The target is a SnoaL-like domain-containing protein: MSSLNSVDVVESFWRDVWNARNPEAVDDYVVEDFVITNAGERIEGRENFKAWIAAFLRQIHDFELEVVETFQNHDGSRVASRWRVHGRNNGVLGTEPDGRPVSFSGIAVWEVREDGKLLHNHVERASWELFRRLNPASA

The starting minibinder is: SSFSSSSSSEYKRIMKILANFLENFANEDEKKLVERLRRAIADGDKEEMEKVMEELEKSFRKRGLGGFLFFFQ

Every structure and change in binding here is computed, not measured.

In your opinion, does changing the binder's Asn20 to Leu, Gly64 to Lys and Phe70 to His push affinity up or down? Prediction: down, so the starting design remains the incumbent, our best so far. The mutant cannot be placed reliably on the target. Leucine lacks the amide with which Asn20 hydrogen-bonds to the backbone of target Gly94, but any of these substitutions could be responsible.

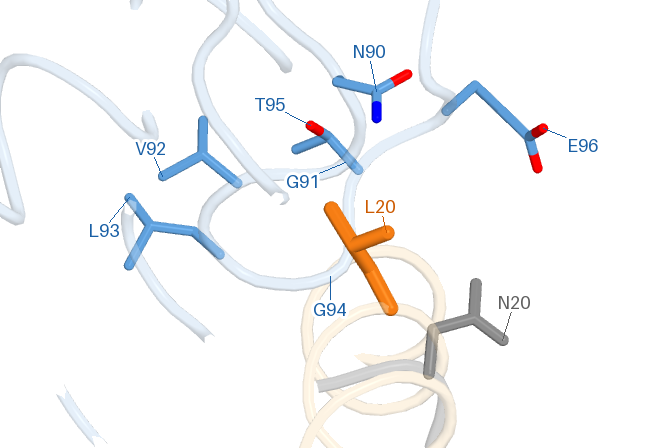
Asn20 to Leu, overlaid on the earlier pose near target Gly94, with the old side chain gray, the new orange and target residues blue. In every panel, a dashed line is a polar contact in that particular model; only those that persist from model to model count as bonds in the text.

True or false: with Phe21 to Pro, the binder holds less well than the incumbent? Prediction: true, and no convincing complex forms. Phe21, in the first helix, rests against target Leu93. Proline probably both removes that hydrophobic contact and distorts the helix.

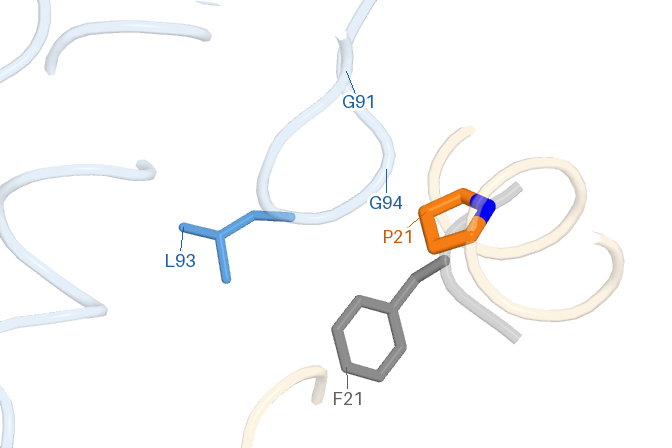
Phe21 to Pro, overlaid on the earlier pose near target Leu93.

Would you estimate that Ile17 to Asn, Phe21 to Tyr, Arg39 to Lys and Phe68 to Leu improve, impair or maintain binding? Prediction: likely a large improvement, and this mutant becomes the incumbent. Asn17 trades contact with target Phe131 for Thr95 and a hydrogen bond to Asn135, which binder Arg13 now bonds too. Tyr21 stays against target Leu93, Lys39 makes no lasting contact, and Leu68 only grazes target Ile43 and Trp52, where phenylalanine packed. The new polar contacts may help, though no substitution is isolated.

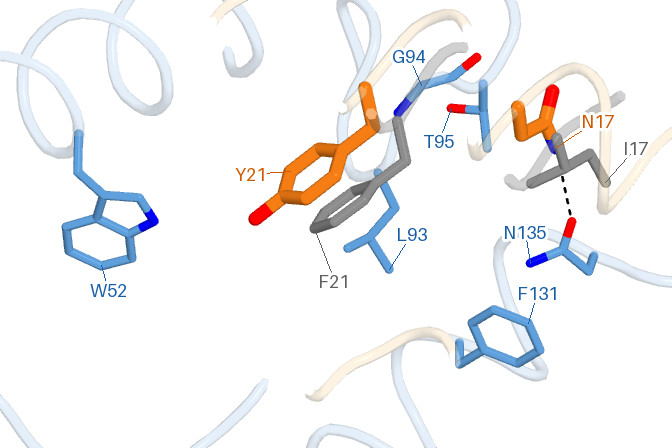
Ile17 to Asn and Phe21 to Tyr, with target Leu93, Thr95 and Asn135.

Could Asn17 to Tyr, Lys46 to Val, Gly64 to Asn and Phe70 to Pro cost the binder some grip? Prediction: yes, it loosens. Tyr17 reaches target Phe131 but loses the hydrogen bond to Asn135. Pro70 abandons target Asn38, Ala39 and Glu41, and may disturb the binder's fourth helix.

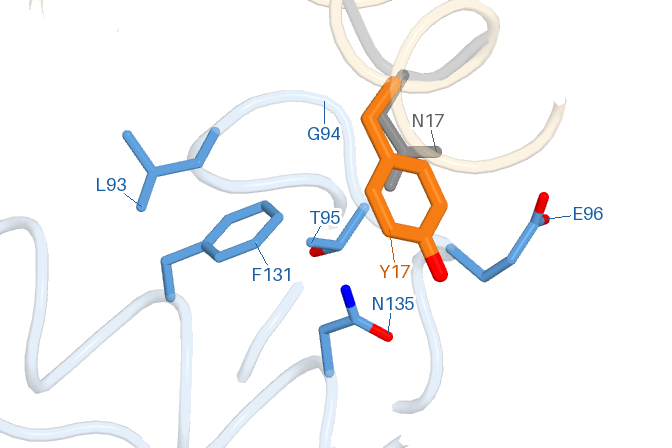
Asn17 to Tyr, with target Phe131 and Asn135.

Which way does affinity move with Asn17 to Asp, Phe25 to Val, Arg61 to Met and Leu65 to Asn? Prediction: far down, with no dependable placement. Methionine cannot keep Arg61's salt bridge to target Glu41, and valine may be too short to replace Phe25 against target Trp52 and Ala55.

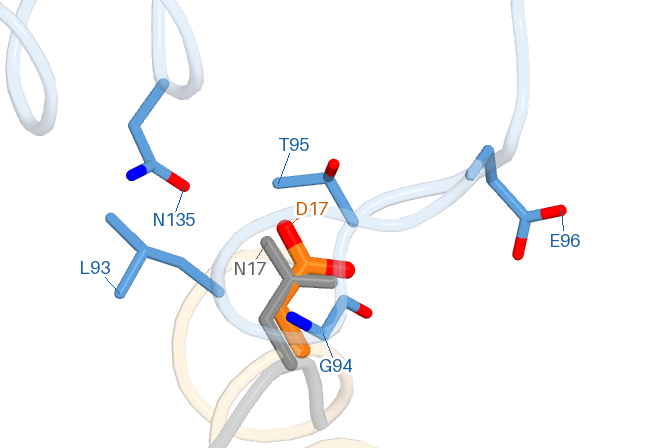
Asn17 to Asp, overlaid on the earlier pose near target Thr95 and Asn135.

True or false: Ile14 to Gln, Gly64 to Ile and Phe71 to His weaken binding? Prediction: true, greatly, and the bound arrangement becomes uncertain. In the incumbent, Ile14 meets target Phe131 and Phe71 meets target Leu93 and Ser127. Those contacts may suffer, and branched isoleucine may strain the loop where Gly64 bonds to target Glu44.

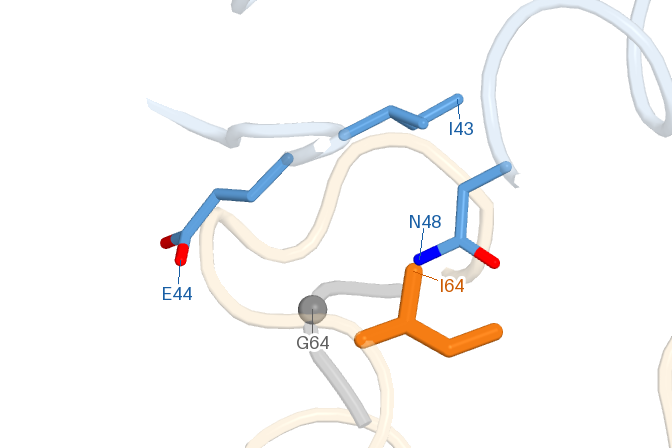
Gly64 to Ile, overlaid on the earlier pose near target Glu44.

Do Glu10 to Pro, Ile14 to Val and Leu68 to Met improve, impair or maintain binding? Prediction: they likely impair it. Met68 sits more fully against target Ile43 and Trp52, and Val14 still meets target Phe131, but binder Arg13 loses target Asn135. Perhaps proline unsettles the first helix.

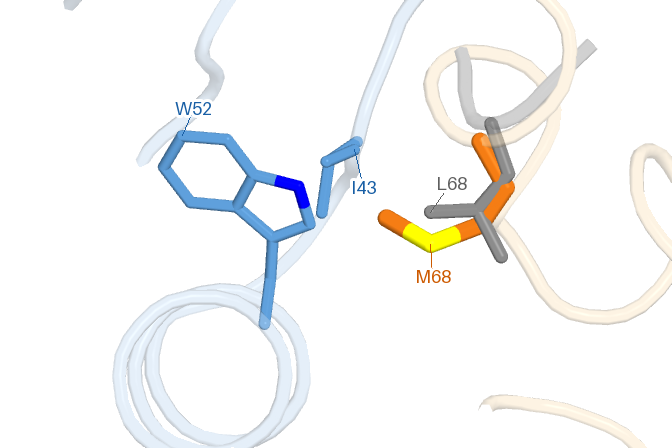
Leu68 to Met, with target Ile43 and Trp52.

Could Leu18 to Ala, Asn24 to Gln and Glu57 to Lys loosen the grip? Prediction: no, it tightens, giving a new incumbent. Asn24 only brushes target Gln59, whereas the longer Gln24 hydrogen-bonds to target Arg58. Binder Tyr21 gains target Gln59, although Asn17 loses its bond to target Asn135. Glutamine's reach is a plausible explanation, but Ala18 and Lys57, off the interface, could act indirectly.

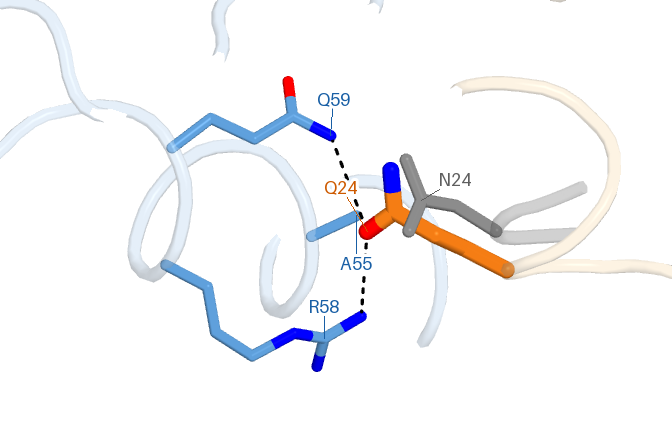
Asn24 to Gln, with target Arg58 and Gln59.

Would you say Gly64 to Arg pushes affinity up or down? Prediction: down. Arginine keeps the backbone bond to target Glu44, leans against that residue and adds a bond to target Asn48. These contacts do not explain the loss. The loop may need glycine's conformational freedom.

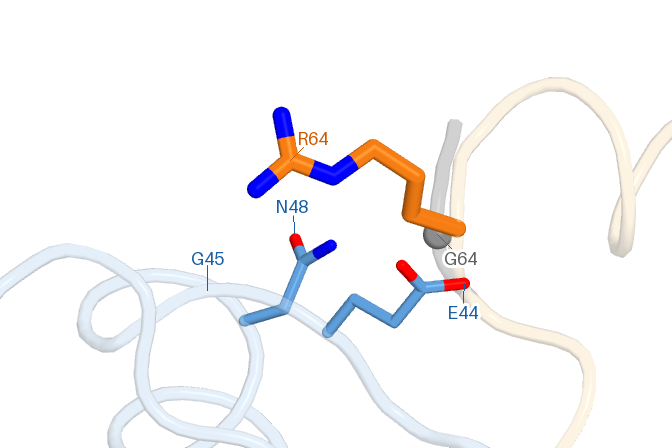
Gly64 to Arg, with target Glu44 and Asn48.

True or false: with Leu65 to Asn, Gly67 to Tyr and Phe70 to Thr, binding falls below the incumbent's? Prediction: true, far below. Tyr67 adds broad contact with target Ile36, Ile43, Trp52 and Val123 and bonds to Arg125. Asn65 still meets target Asn48, while position 70 shifts from target Ala39 to Glu41. The ring may be too bulky, or its companions costly; the contacts leave this unresolved.

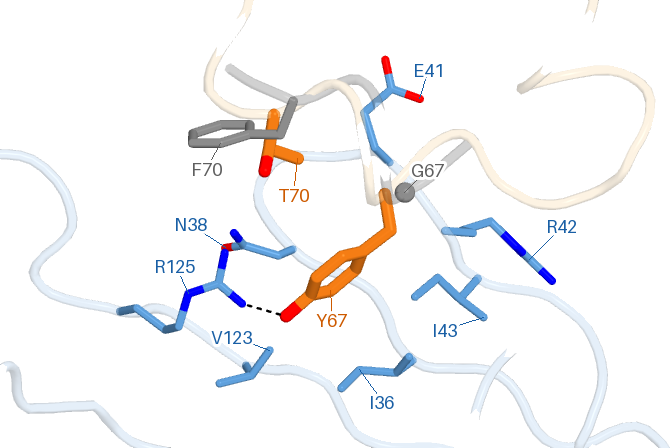
Gly67 to Tyr and Phe70 to Thr, with target Ile36, Glu41 and Arg125.

What is your estimate for Gly66 to Lys, Phe71 to Trp and Gln73 to Tyr? Prediction: they likely impair binding. Lys66 gains a salt bridge to target Glu41 but loses the backbone bond to Arg42. Meanwhile, binder Arg61 and position 73 give up their own bonds to that glutamate, and Trp71 keeps phenylalanine's partners. The new bridge may displace more than it supplies.

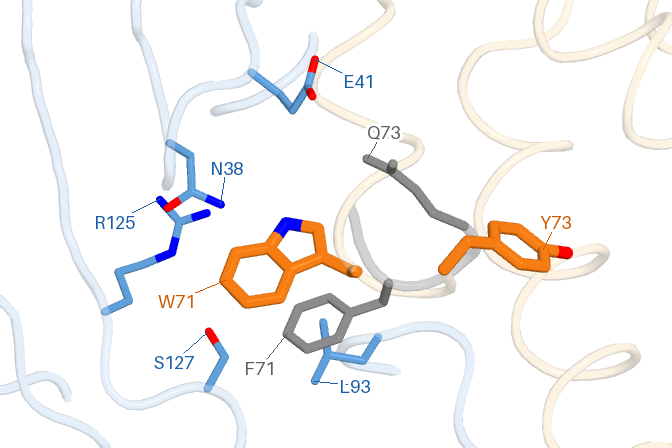
Phe71 to Trp and Gln73 to Tyr, with target Glu41, Leu93 and Ser127.

Could Arg13 to Lys, Asn17 to Tyr and Gln73 to Phe cost some grip? Prediction: no, it stays about the same, and the incumbent stands. Tyr17 gains a hydrogen bond to target Asn135 while Phe73 loses one to target Glu41, perhaps an even trade. Position 13 remains peripheral.

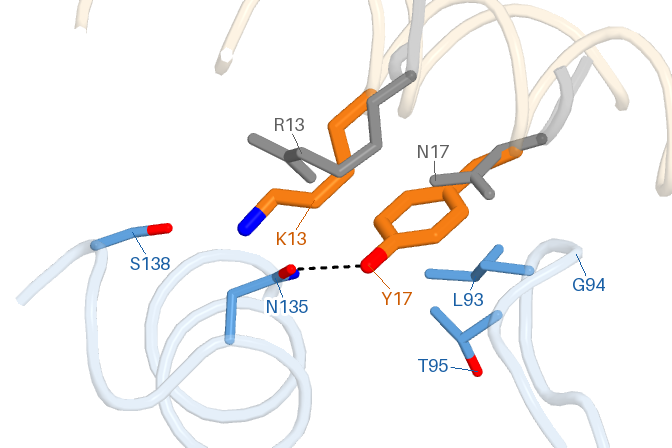
Asn17 to Tyr and Arg13 to Lys, with target Asn135 and Ser138.

Does Gly67 to Met send affinity up or down? Prediction: up, and the substitution is carried forward. This fourth-helix position keeps its backbone bond to target Arg42 and now lays a side chain against target Ile36, Asn38, Glu41, Arg42, Ile43 and Trp52. Flexible, nonpolar methionine appears to fill a partly hydrophobic space that glycine leaves empty.

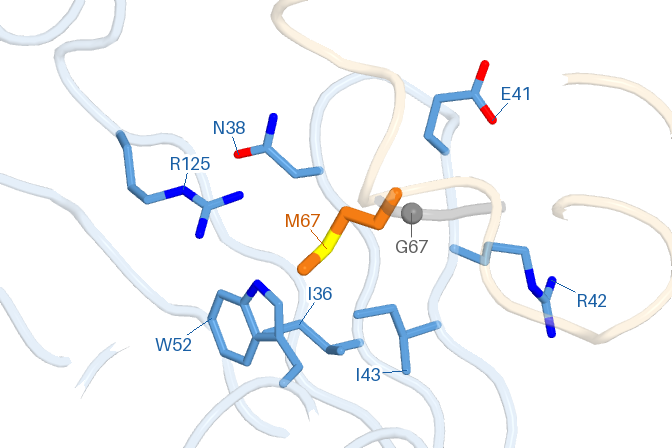
Gly67 to Met, with target Ile36, Ile43 and Trp52.

True or false: Arg13 to Leu, Glu35 to Ala, Met67 to Gly and Phe71 to Thr weaken binding? Prediction: true. Methionine's packing disappears, which probably accounts for some of the decline. Thr71 also exchanges target Ser127 and Leu130 for Phe131, and binder Gln24 loses its bond to target Arg58.

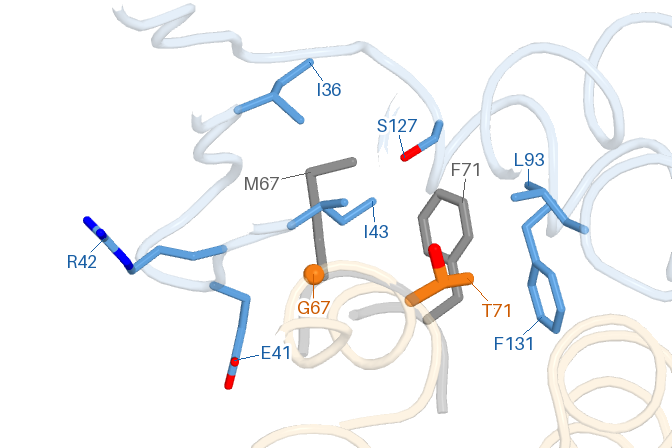
Met67 to Gly and Phe71 to Thr, with target Ile43, Leu93 and Phe131.

Should we expect Phe3 to Met, Phe71 to Glu and Phe72 to Tyr to improve, impair or maintain binding? Prediction: they likely improve it, making this mutant the incumbent. Glu71 retains target Leu93 while adding a salt bridge to Arg125 and a hydrogen bond to Ser127. Tyr72 still touches target Leu93 and now bonds to its backbone; Met3 has no steady partner. This patch seems to reward packing combined with matched polar groups, though the credit cannot be divided.

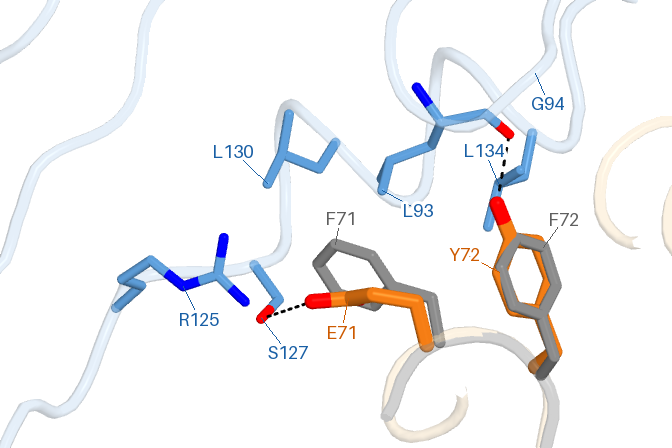
Phe71 to Glu and Phe72 to Tyr, with target Leu93, Arg125 and Ser127.

Might Tyr21 to Phe, Gln24 to Glu, Leu65 to His and Gly66 to Leu loosen the grip? Prediction: yes, severely, leaving no trustworthy complex. At risk are Gln24's bonds to target Arg58 and Gln59, Leu65's contact with target Ile43 and Asn48, and Gly66's backbone bond to target Arg42. Crowding at position 66 is one possible cause.

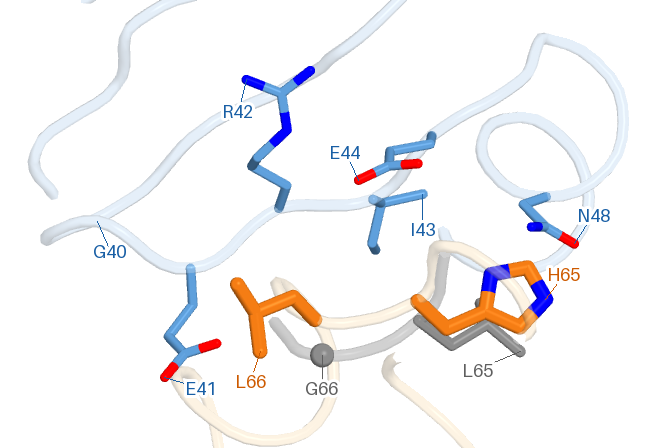
Leu65 to His and Gly66 to Leu, overlaid on the earlier pose near target Arg42 and Asn48.

Where do you think Arg13 to Phe, Gly66 to Trp and Met67 to Lys take affinity? Prediction: sharply down, with the binder's position unresolved. Lysine would bring a charge beside target Ile36, Ile43 and Trp52, and tryptophan may obstruct the close backbone approach to target Arg42.

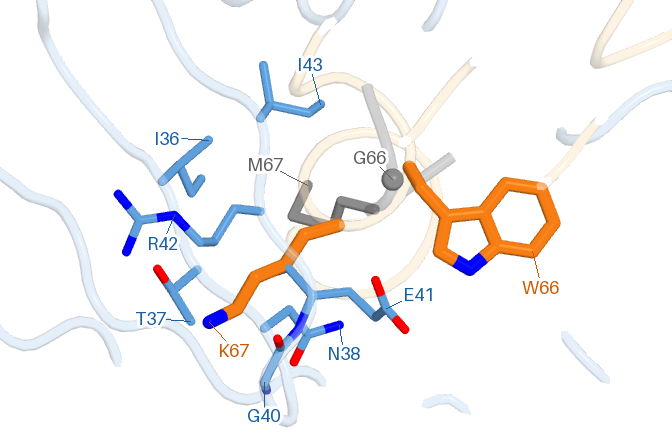
Met67 to Lys and Gly66 to Trp, overlaid on the earlier pose near target Ile36 and Arg42.

True or false: Glu10 to Asp weakens binding? Prediction: false; it binds about as well, and the incumbent stays. Glu10 has no steady partner and Asp10 merely skims target Ala137, so this edge position seems to tolerate either acid, despite some shifting contacts elsewhere.

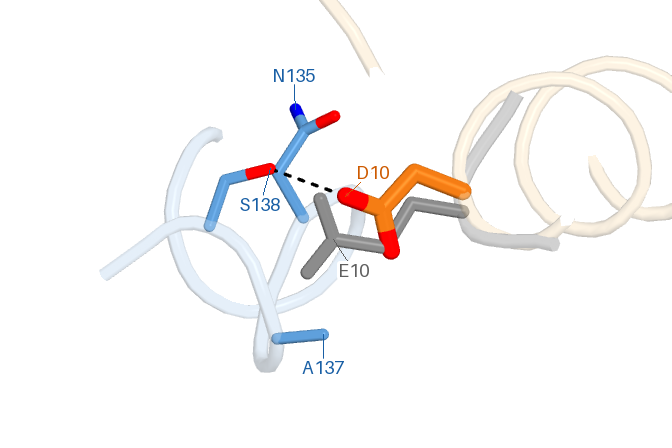
Glu10 to Asp, with target Ala137.

How would you estimate binding with Asn17 to Tyr, Met67 to Gly, Leu68 to Gly and Phe70 to Pro? Prediction: likely much impaired. Tyr17 bonds to target Asn135, but methionine's packing vanishes and Pro70 leaves target Ala39. Extra glycines and a proline probably also destabilize the fourth helix.

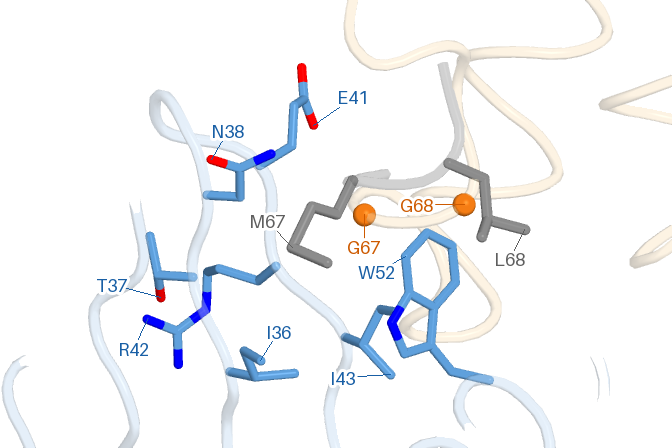
Met67 to Gly and Leu68 to Gly, with target Ile43 and Trp52.

The best design overall, predicted to bind far better than the start, is the incumbent that acquires Met3, Glu71 and Tyr72: SSMSSSSSSEYKRIMKNAANYLEQFANEDEKKLVERLRKAIADGDKEEMEKVMEELKKSFRKRGLGMLLFEYQ

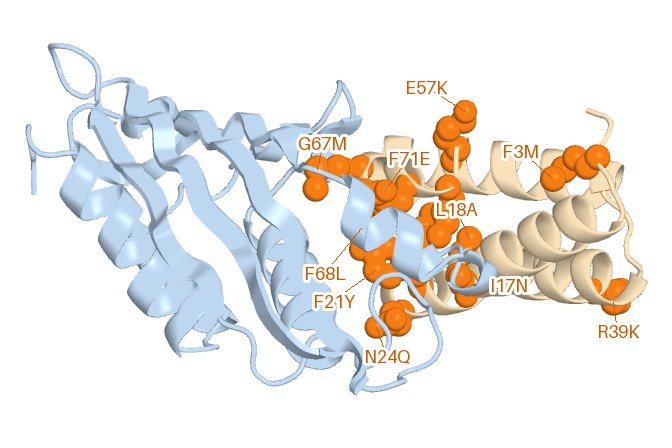
The final complex, target pale blue and binder pale orange, with side chains that differ from the start as orange spheres.

What, then, does this target want? In the binder's fourth helix, the predictions favor flexible, nonpolar Met67 against target Ile36, Ile43 and Trp52, the only gain traced to a single substitution. They also favor a combination of acidic Glu71, facing target Arg125 and Ser127, and Tyr72, bonding to the backbone of target Leu93.

Along the first helix, the favored design sets aromatic Tyr21 and Phe25 against target Leu93 and Trp52, respectively. Amides do the polar work, with Asn17 and Asn20 beside target Gly94 and Gln24 reaching target Arg58 and Gln59. Basic Lys16 and Arg61 pair with target Glu96 and Glu41.

The predictions also favor keeping binder Gly64 and Gly66, whose backbones bond to target Glu44 and Arg42, with Leu65 between them, though only position 64 is tested alone. They argue against prolines in the contacting helices and, less directly, a charge at position 67. Added contacts alone do not guarantee better predicted binding, especially where they replace the loop's glycine.